The target is a VOC domain-containing protein from Streptomyces: MPHLDFYAHVATRGDVLGVGIGAQPADWEAALGTDFLDVEDRGLLRRDYGLVELSFQEDDGAWPCFGVSVQVHRLRQGTESSVPAALRGVYGAFKARPGFEGLATAIAERGCSVEAETDGNGTAGDMHRYRVPESGVTIFVCADEEDAQGQSGEIWRLSVPPTWWREAG

The starting binder is a nanobody: EVQLVESGGGLVQPGGSLRLSCAASGFTLSSYDMSWVRQAPGKGLEWVSYISASGSRINYADSVKGRFTISRDNSKNTLYLQMNSLRAEDTASYYCARVEEDPWWIDVWGQGTLVTVSS

The site is a stretch of target β-strands bordered by loops. It offers charged side chains such as Arg46 and Arg157, and a hydrophobic patch formed by Phe66, Pro161, Pro162, Trp164 and Trp165. Residues are numbered sequentially along each chain, not by an antibody scheme. Nothing here has been measured: every structure and outcome is computed. Each mutant is built on the best design so far, the incumbent, and compared with it.

We begin with D33Y in CDR1, where the binder's Asp33 rests against target Asn121 and shares a backbone hydrogen bond with it. By the model's reckoning, the mutant binds about as well as the incumbent. Tyrosine keeps the packing but loses the bond, which suggests that the bond contributes little.

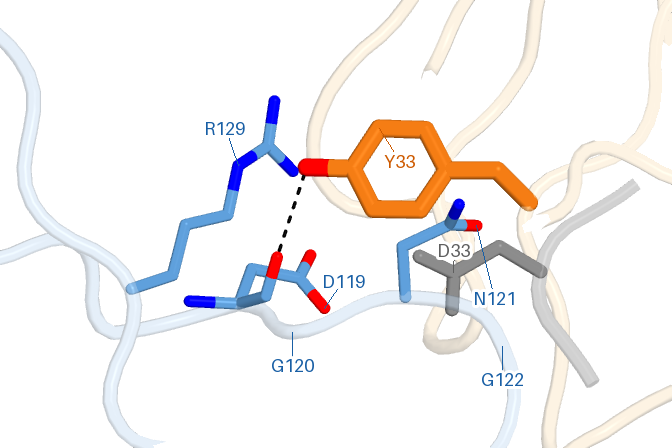
D33Y near target Asn121 and Arg129, with the old side chain gray, the new one orange and target residues blue. The close-ups each come from a single predicted structure, whose polar contacts are dashed; a bond that most other predictions lack is treated as absent in the text.

D33E lengthens that same neighbor of target Asn121 while keeping its charge. Against the incumbent, predicted binding is equivalent. Glu33 leaves Asn121 and forms a salt bridge with target Arg129, perhaps exchanging one modest contact for another.

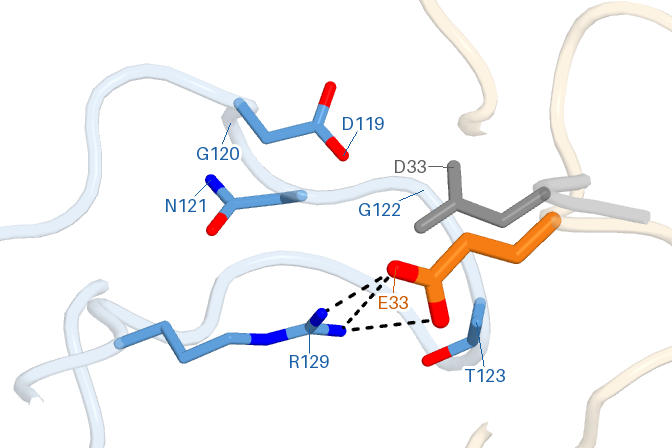
D33E with target Asp119, Asn121 and Arg129.

D107L removes a CDR3 aspartate that forms a salt bridge with target Arg46. In computed standing, the mutant matches the incumbent. Leucine lies against the same arginine, so nonpolar packing can apparently stand in for the charge pair.

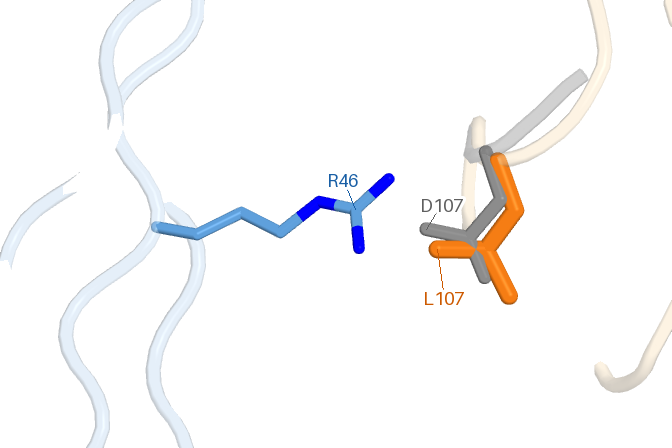
D107L beside target Arg46.

D33S/W104F/W105F shortens the neighbor of target Asn121 and shrinks two CDR3 tryptophans. The binder's Trp104 sits in the hydrophobic patch, while Trp105 covers target Arg46, Glu53, Ser55, Gly67 and Ser69. Per the model, the set probably lowers affinity. Ser33 only grazes Asn121, Phe104 loses target Trp164 and Trp165, and Phe105 retains just Arg46. Reduced aromatic coverage is a plausible cause, but the three mutations cannot be judged separately.

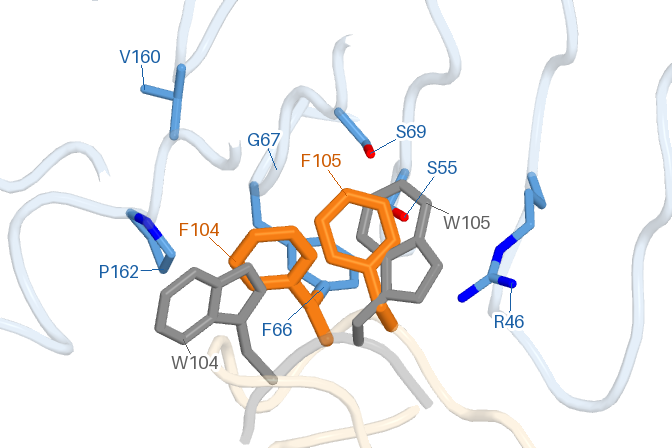
W104F and W105F with target Arg46, Ser55, Phe66 and Pro162.

D102E extends a CDR3 aspartate that touches target Phe140, pairs with Arg157 and hydrogen-bonds to Ser159. The model reckons this mutant as good a binder as the incumbent. Glu102 leans on Phe140 and Ser159 without either polar bond. The contacts do not explain why that loss is tolerated.

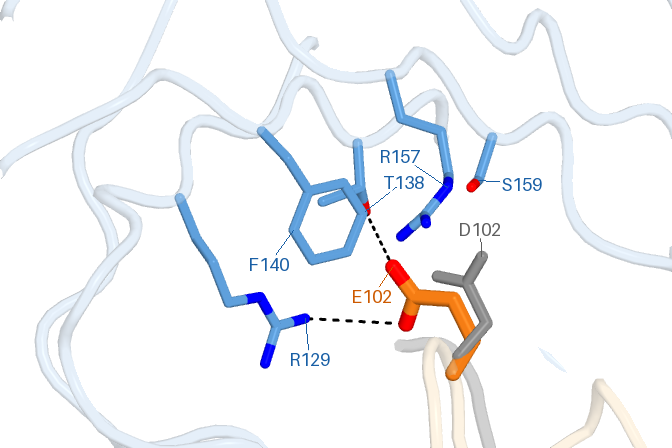
D102E with target Phe140, Arg157 and Ser159.

R57K alters a CDR2 arginine that pairs with target Glu117 but also lies near the like charge of target Arg129. Mutant versus incumbent: equivalent in predicted affinity. Lysine loses the salt bridge and remains near Arg129, so the bridge seems dispensable in this pose.

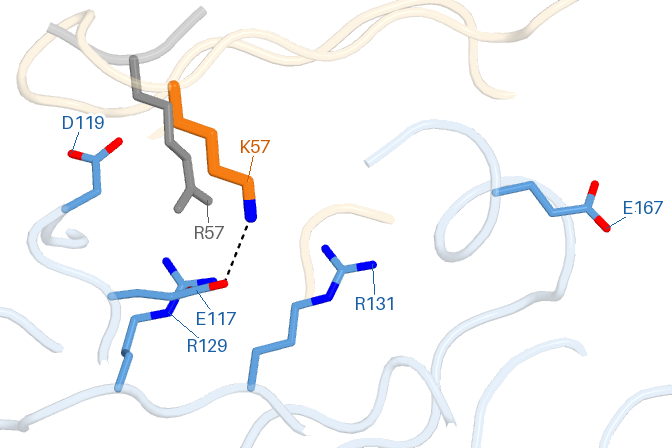
R57K with target Glu117, Asp119 and Arg129.

S31R puts a long, positive side chain in CDR1, where serine just brushes target Asn121 and Thr123. Its modelled standing is level with the incumbent. Arginine makes only glancing contact with target Gly122 and Thr123, probably too little to matter.

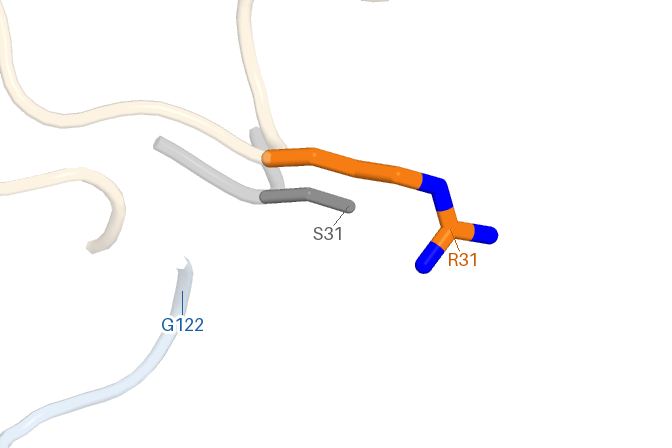
S31R near target Gly122.

W104L/W105Y/I106Q changes three consecutive CDR3 residues: the tryptophan in the hydrophobic patch, the tryptophan over target Arg46 and Ser55, and an isoleucine that touches target Leu44 and makes a backbone hydrogen bond with Arg46. According to the model, affinity probably falls. Leu104 loses target Pro161, Trp164 and Trp165, and Gln106 finds no lasting partner. Tyr105 gains hydrogen bonds to target Glu53 and Gln71, but these may not repay the hydrophobic contact lost across the set.

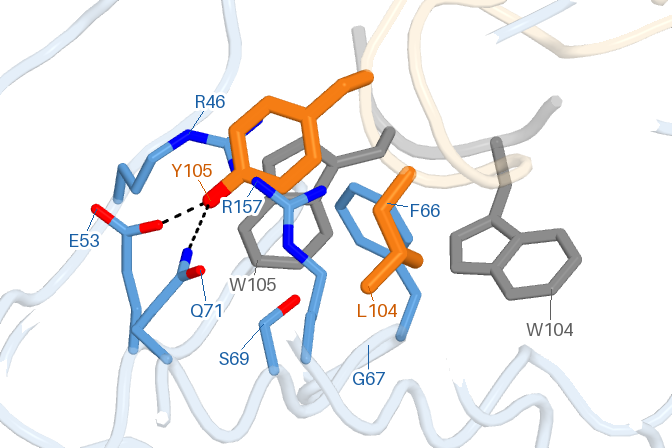
W104L and W105Y with target Arg46, Glu53, Phe66 and Gln71.

S31Y tries an aromatic ring in place of the binder serine that skims target Asn121 and Thr123. By the model's estimate, it binds as well as the incumbent. Tyrosine scarcely reaches target Gly122. Like the arginine result, this suggests a position at the fringe of the interface.

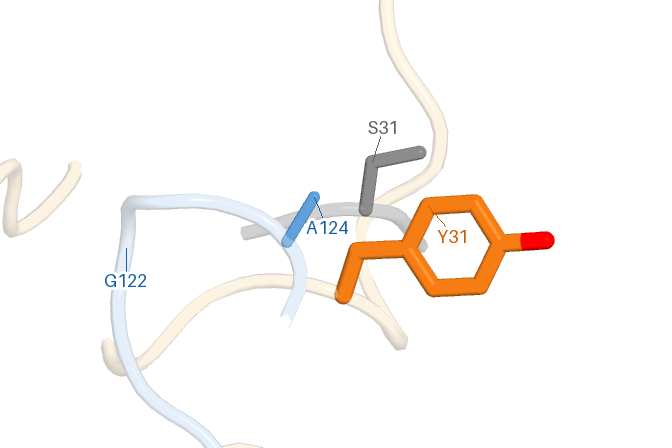
S31Y near target Gly122 and Ala124.

E100Y replaces a CDR3 glutamate that shares a backbone hydrogen bond with target Asn121. Compared with the incumbent, computed binding is equivalent. Tyr100 has no persistent contact, while the binder's Glu101 and Asp102 pick up hydrogen bonds to target Gln71 and Ser69, which may compensate. The starting design remains the incumbent.

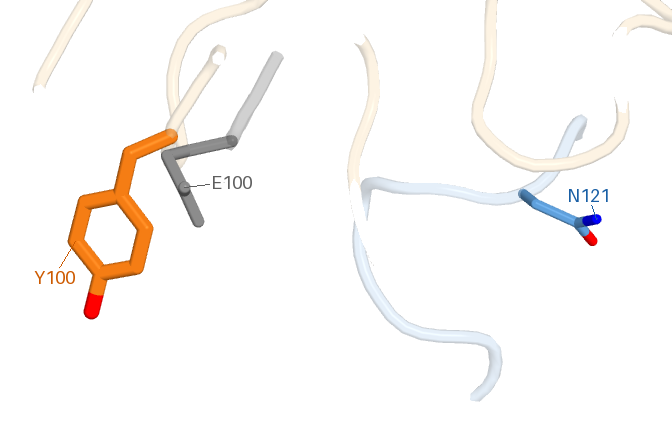
E100Y near target Asn121.

N59Y enlarges a CDR2 asparagine that makes only faint contact with target Ala168. In predicted standing, the mutant outperforms the incumbent and takes its place. Tyr59 lies against target Trp165 and Arg166, and the nanobody settles differently, bringing its framework Trp47 onto target Leu44 and Phe66. The broad ring probably supplies packing that the short amide could not.

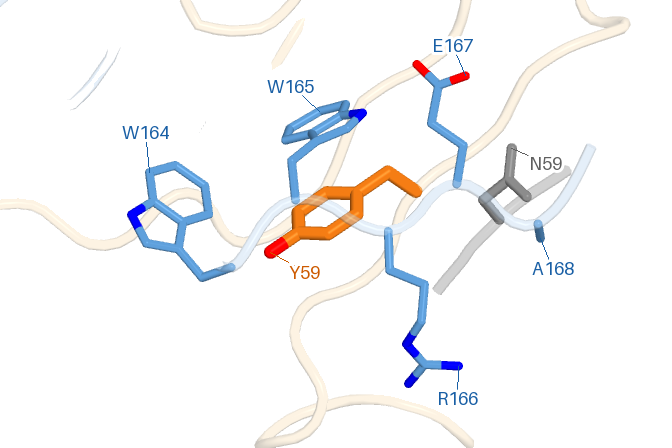
N59Y with target Trp164, Trp165, Arg166 and Ala168.

W105N puts a small amide in place of the binder tryptophan, which in the new pose rests on target Arg46 and Ser55. Per the model, it probably boosts affinity, and it is carried forward with N59Y. Asn105 keeps the Arg46 contact and hydrogen-bonds to Ser55, while the binder's Trp47 touches target Trp165. This largely polar surface evidently does not need so large a ring.

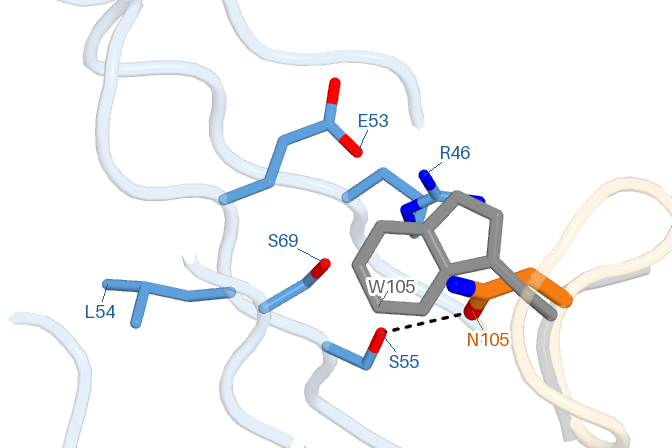
W105N with target Arg46, Glu53, Ser55 and Ser69.

D33Y is now tested on this incumbent, whose Asp33 has no stable partner on the target. The model reckons the mutant a weaker binder. Tyr33 hydrogen-bonds to target Arg129, and three CDR2 serines bond to target Asp119. However, the binder loses the contacts of its Trp47 with Trp165, Arg57 with Arg129 and Glu101 with Gln71. Accommodating the ring may cost more than the new bonds return.

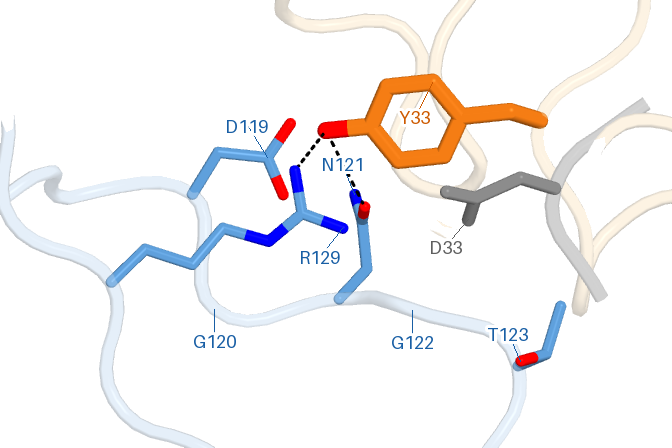
D33Y with target Asp119, Asn121 and Arg129.

S56G/P103G/N105F combines three mutations. The binder's Ser56 lightly touches the target around Asp119 and Ala168, Pro103 rests on target Trp165, and Asn105 meets target Arg46 and Ser55. Against the incumbent, predicted binding is stronger, and all three are kept.

Both glycines make only slight contact, while Phe105 lies across target Arg46, Glu53 and Ser69. The binder repositions, its Glu100 pairing with target Arg157 and its framework Gln39 and Tyr95 engaging target Arg42. Glycine may give the loops freedom to seat this way, but no mutation can take the credit alone. Notice that Phe105 also appeared in an earlier, losing set, so context probably matters.

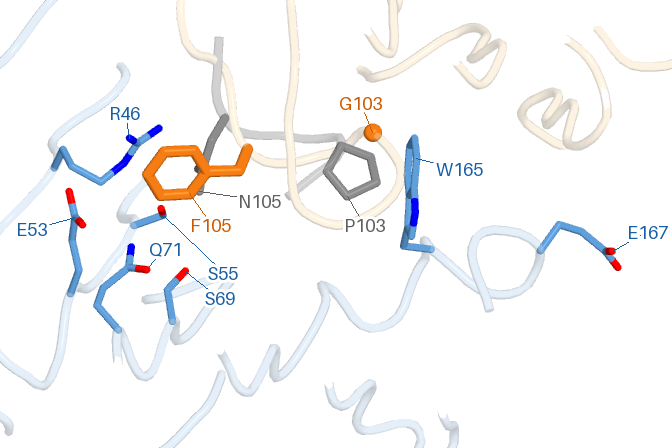
N105F and P103G with target Arg46, Glu53, Ser69 and Trp165.

D33Y is tried on the new incumbent, where Asp33 again makes no sustained contact. In computed standing, the mutant falls far below it. Tyr33 reaches target Asn121, but the pose changes: the binder's Gln39 and Tyr95 release target Arg42, and its Glu100 swaps target Arg157 for Arg46. A ring tolerated in the starting pose seems incompatible with the later ones.

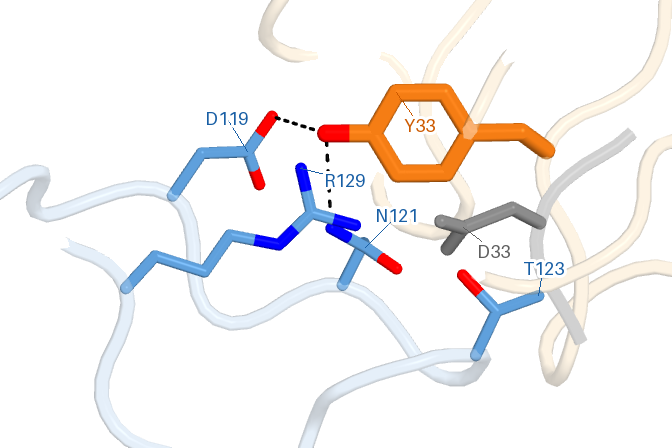
D33Y with target Asp119, Asn121, Thr123 and Arg129.

W104F, on its own, shrinks the binder tryptophan that now contacts target Phe66, Gly67, Pro161, Pro162 and Trp165 and hydrogen-bonds to Ser159. The model predicts a large drop in affinity. Phe104 stays in the patch but loses Pro162 and the hydrogen bond, having no ring NH to donate. The nanobody moves, and its Gln39 and Tyr95 leave target Arg42. Tryptophan's size and donor group probably both help to fix the pose.

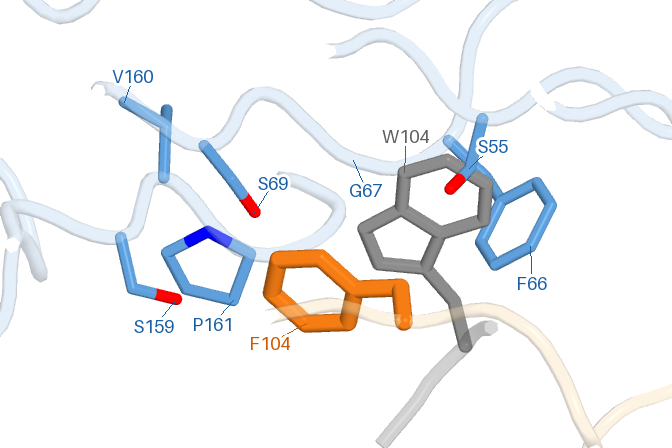
W104F with target Phe66, Ser159 and Pro161, the old binder laid onto the new pose.

Y59G/W104K/F105L replaces three binder aromatics: Tyr59 against target Trp165 and Glu167, Trp104 in the hydrophobic patch, and Phe105 over target Arg46, Glu53 and Ser69. By the model's reckoning, this mutant is a far weaker binder. It cannot be placed on the target with confidence, so no new contacts can be described. Removing three rings and offering a charge to a hydrophobic patch are likely reasons, though their shares are unknown.

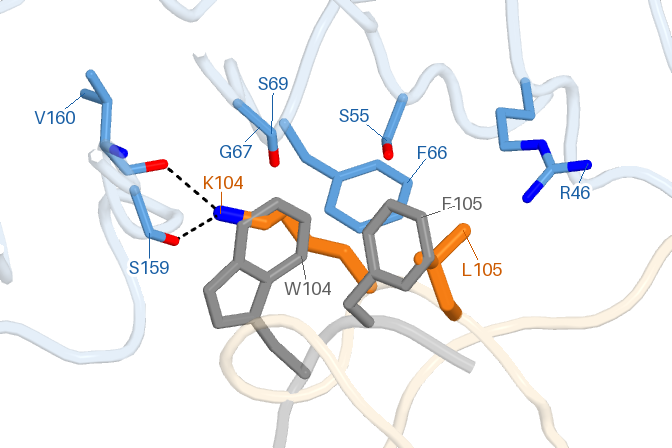
W104K and F105L with target Arg46, Phe66, Ser69 and Ser159.

The best design overall is therefore S56G/N59Y/P103G/W105F, predicted to bind far better than the start and with a confidently modelled interface. Its sequence is: EVQLVESGGGLVQPGGSLRLSCAASGFTLSSYDMSWVRQAPGKGLEWVSYISASGGRIYYADSVKGRFTISRDNSKNTLYLQMNSLRAEDTASYYCARVEEDGWFIDVWGQGTLVTVSS

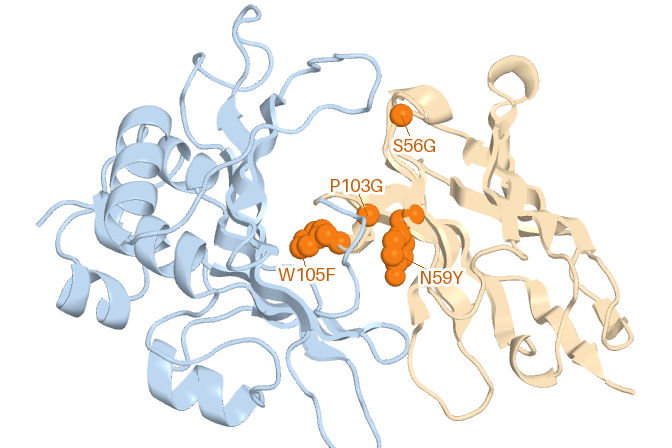
The final complex, with the target pale blue, the binder pale orange and side chains that differ from the start as orange spheres.

The predictions favor a binder that covers this target's hydrophobic patch with aromatic side chains. Binder position 104 wants tryptophan, which spans the patch and bonds to target Ser159; every mutant replacing it fares worse. Position 59 favors tyrosine against target Trp165, with the binder's Trp47 and Tyr50 alongside. Position 105, facing target Arg46, is more adaptable: asparagine improves on tryptophan, and phenylalanine works in company with glycines at 56 and 103.

Around this core, the favored model pairs the binder's acidic Glu100, Glu101 and Asp102 with target Arg157 and Arg129, sets its Ile106 against target Leu44, and holds target Arg42 with framework residues. The substitutions tried at binder positions 31, 57, 100, 102 and 107 make little predicted difference, though only the starting design was tested with them. The predictions argue against a smaller residue at 104, against stripping the aromatics together, and against tyrosine at 33 in the improved poses, where it gains a contact while others are lost.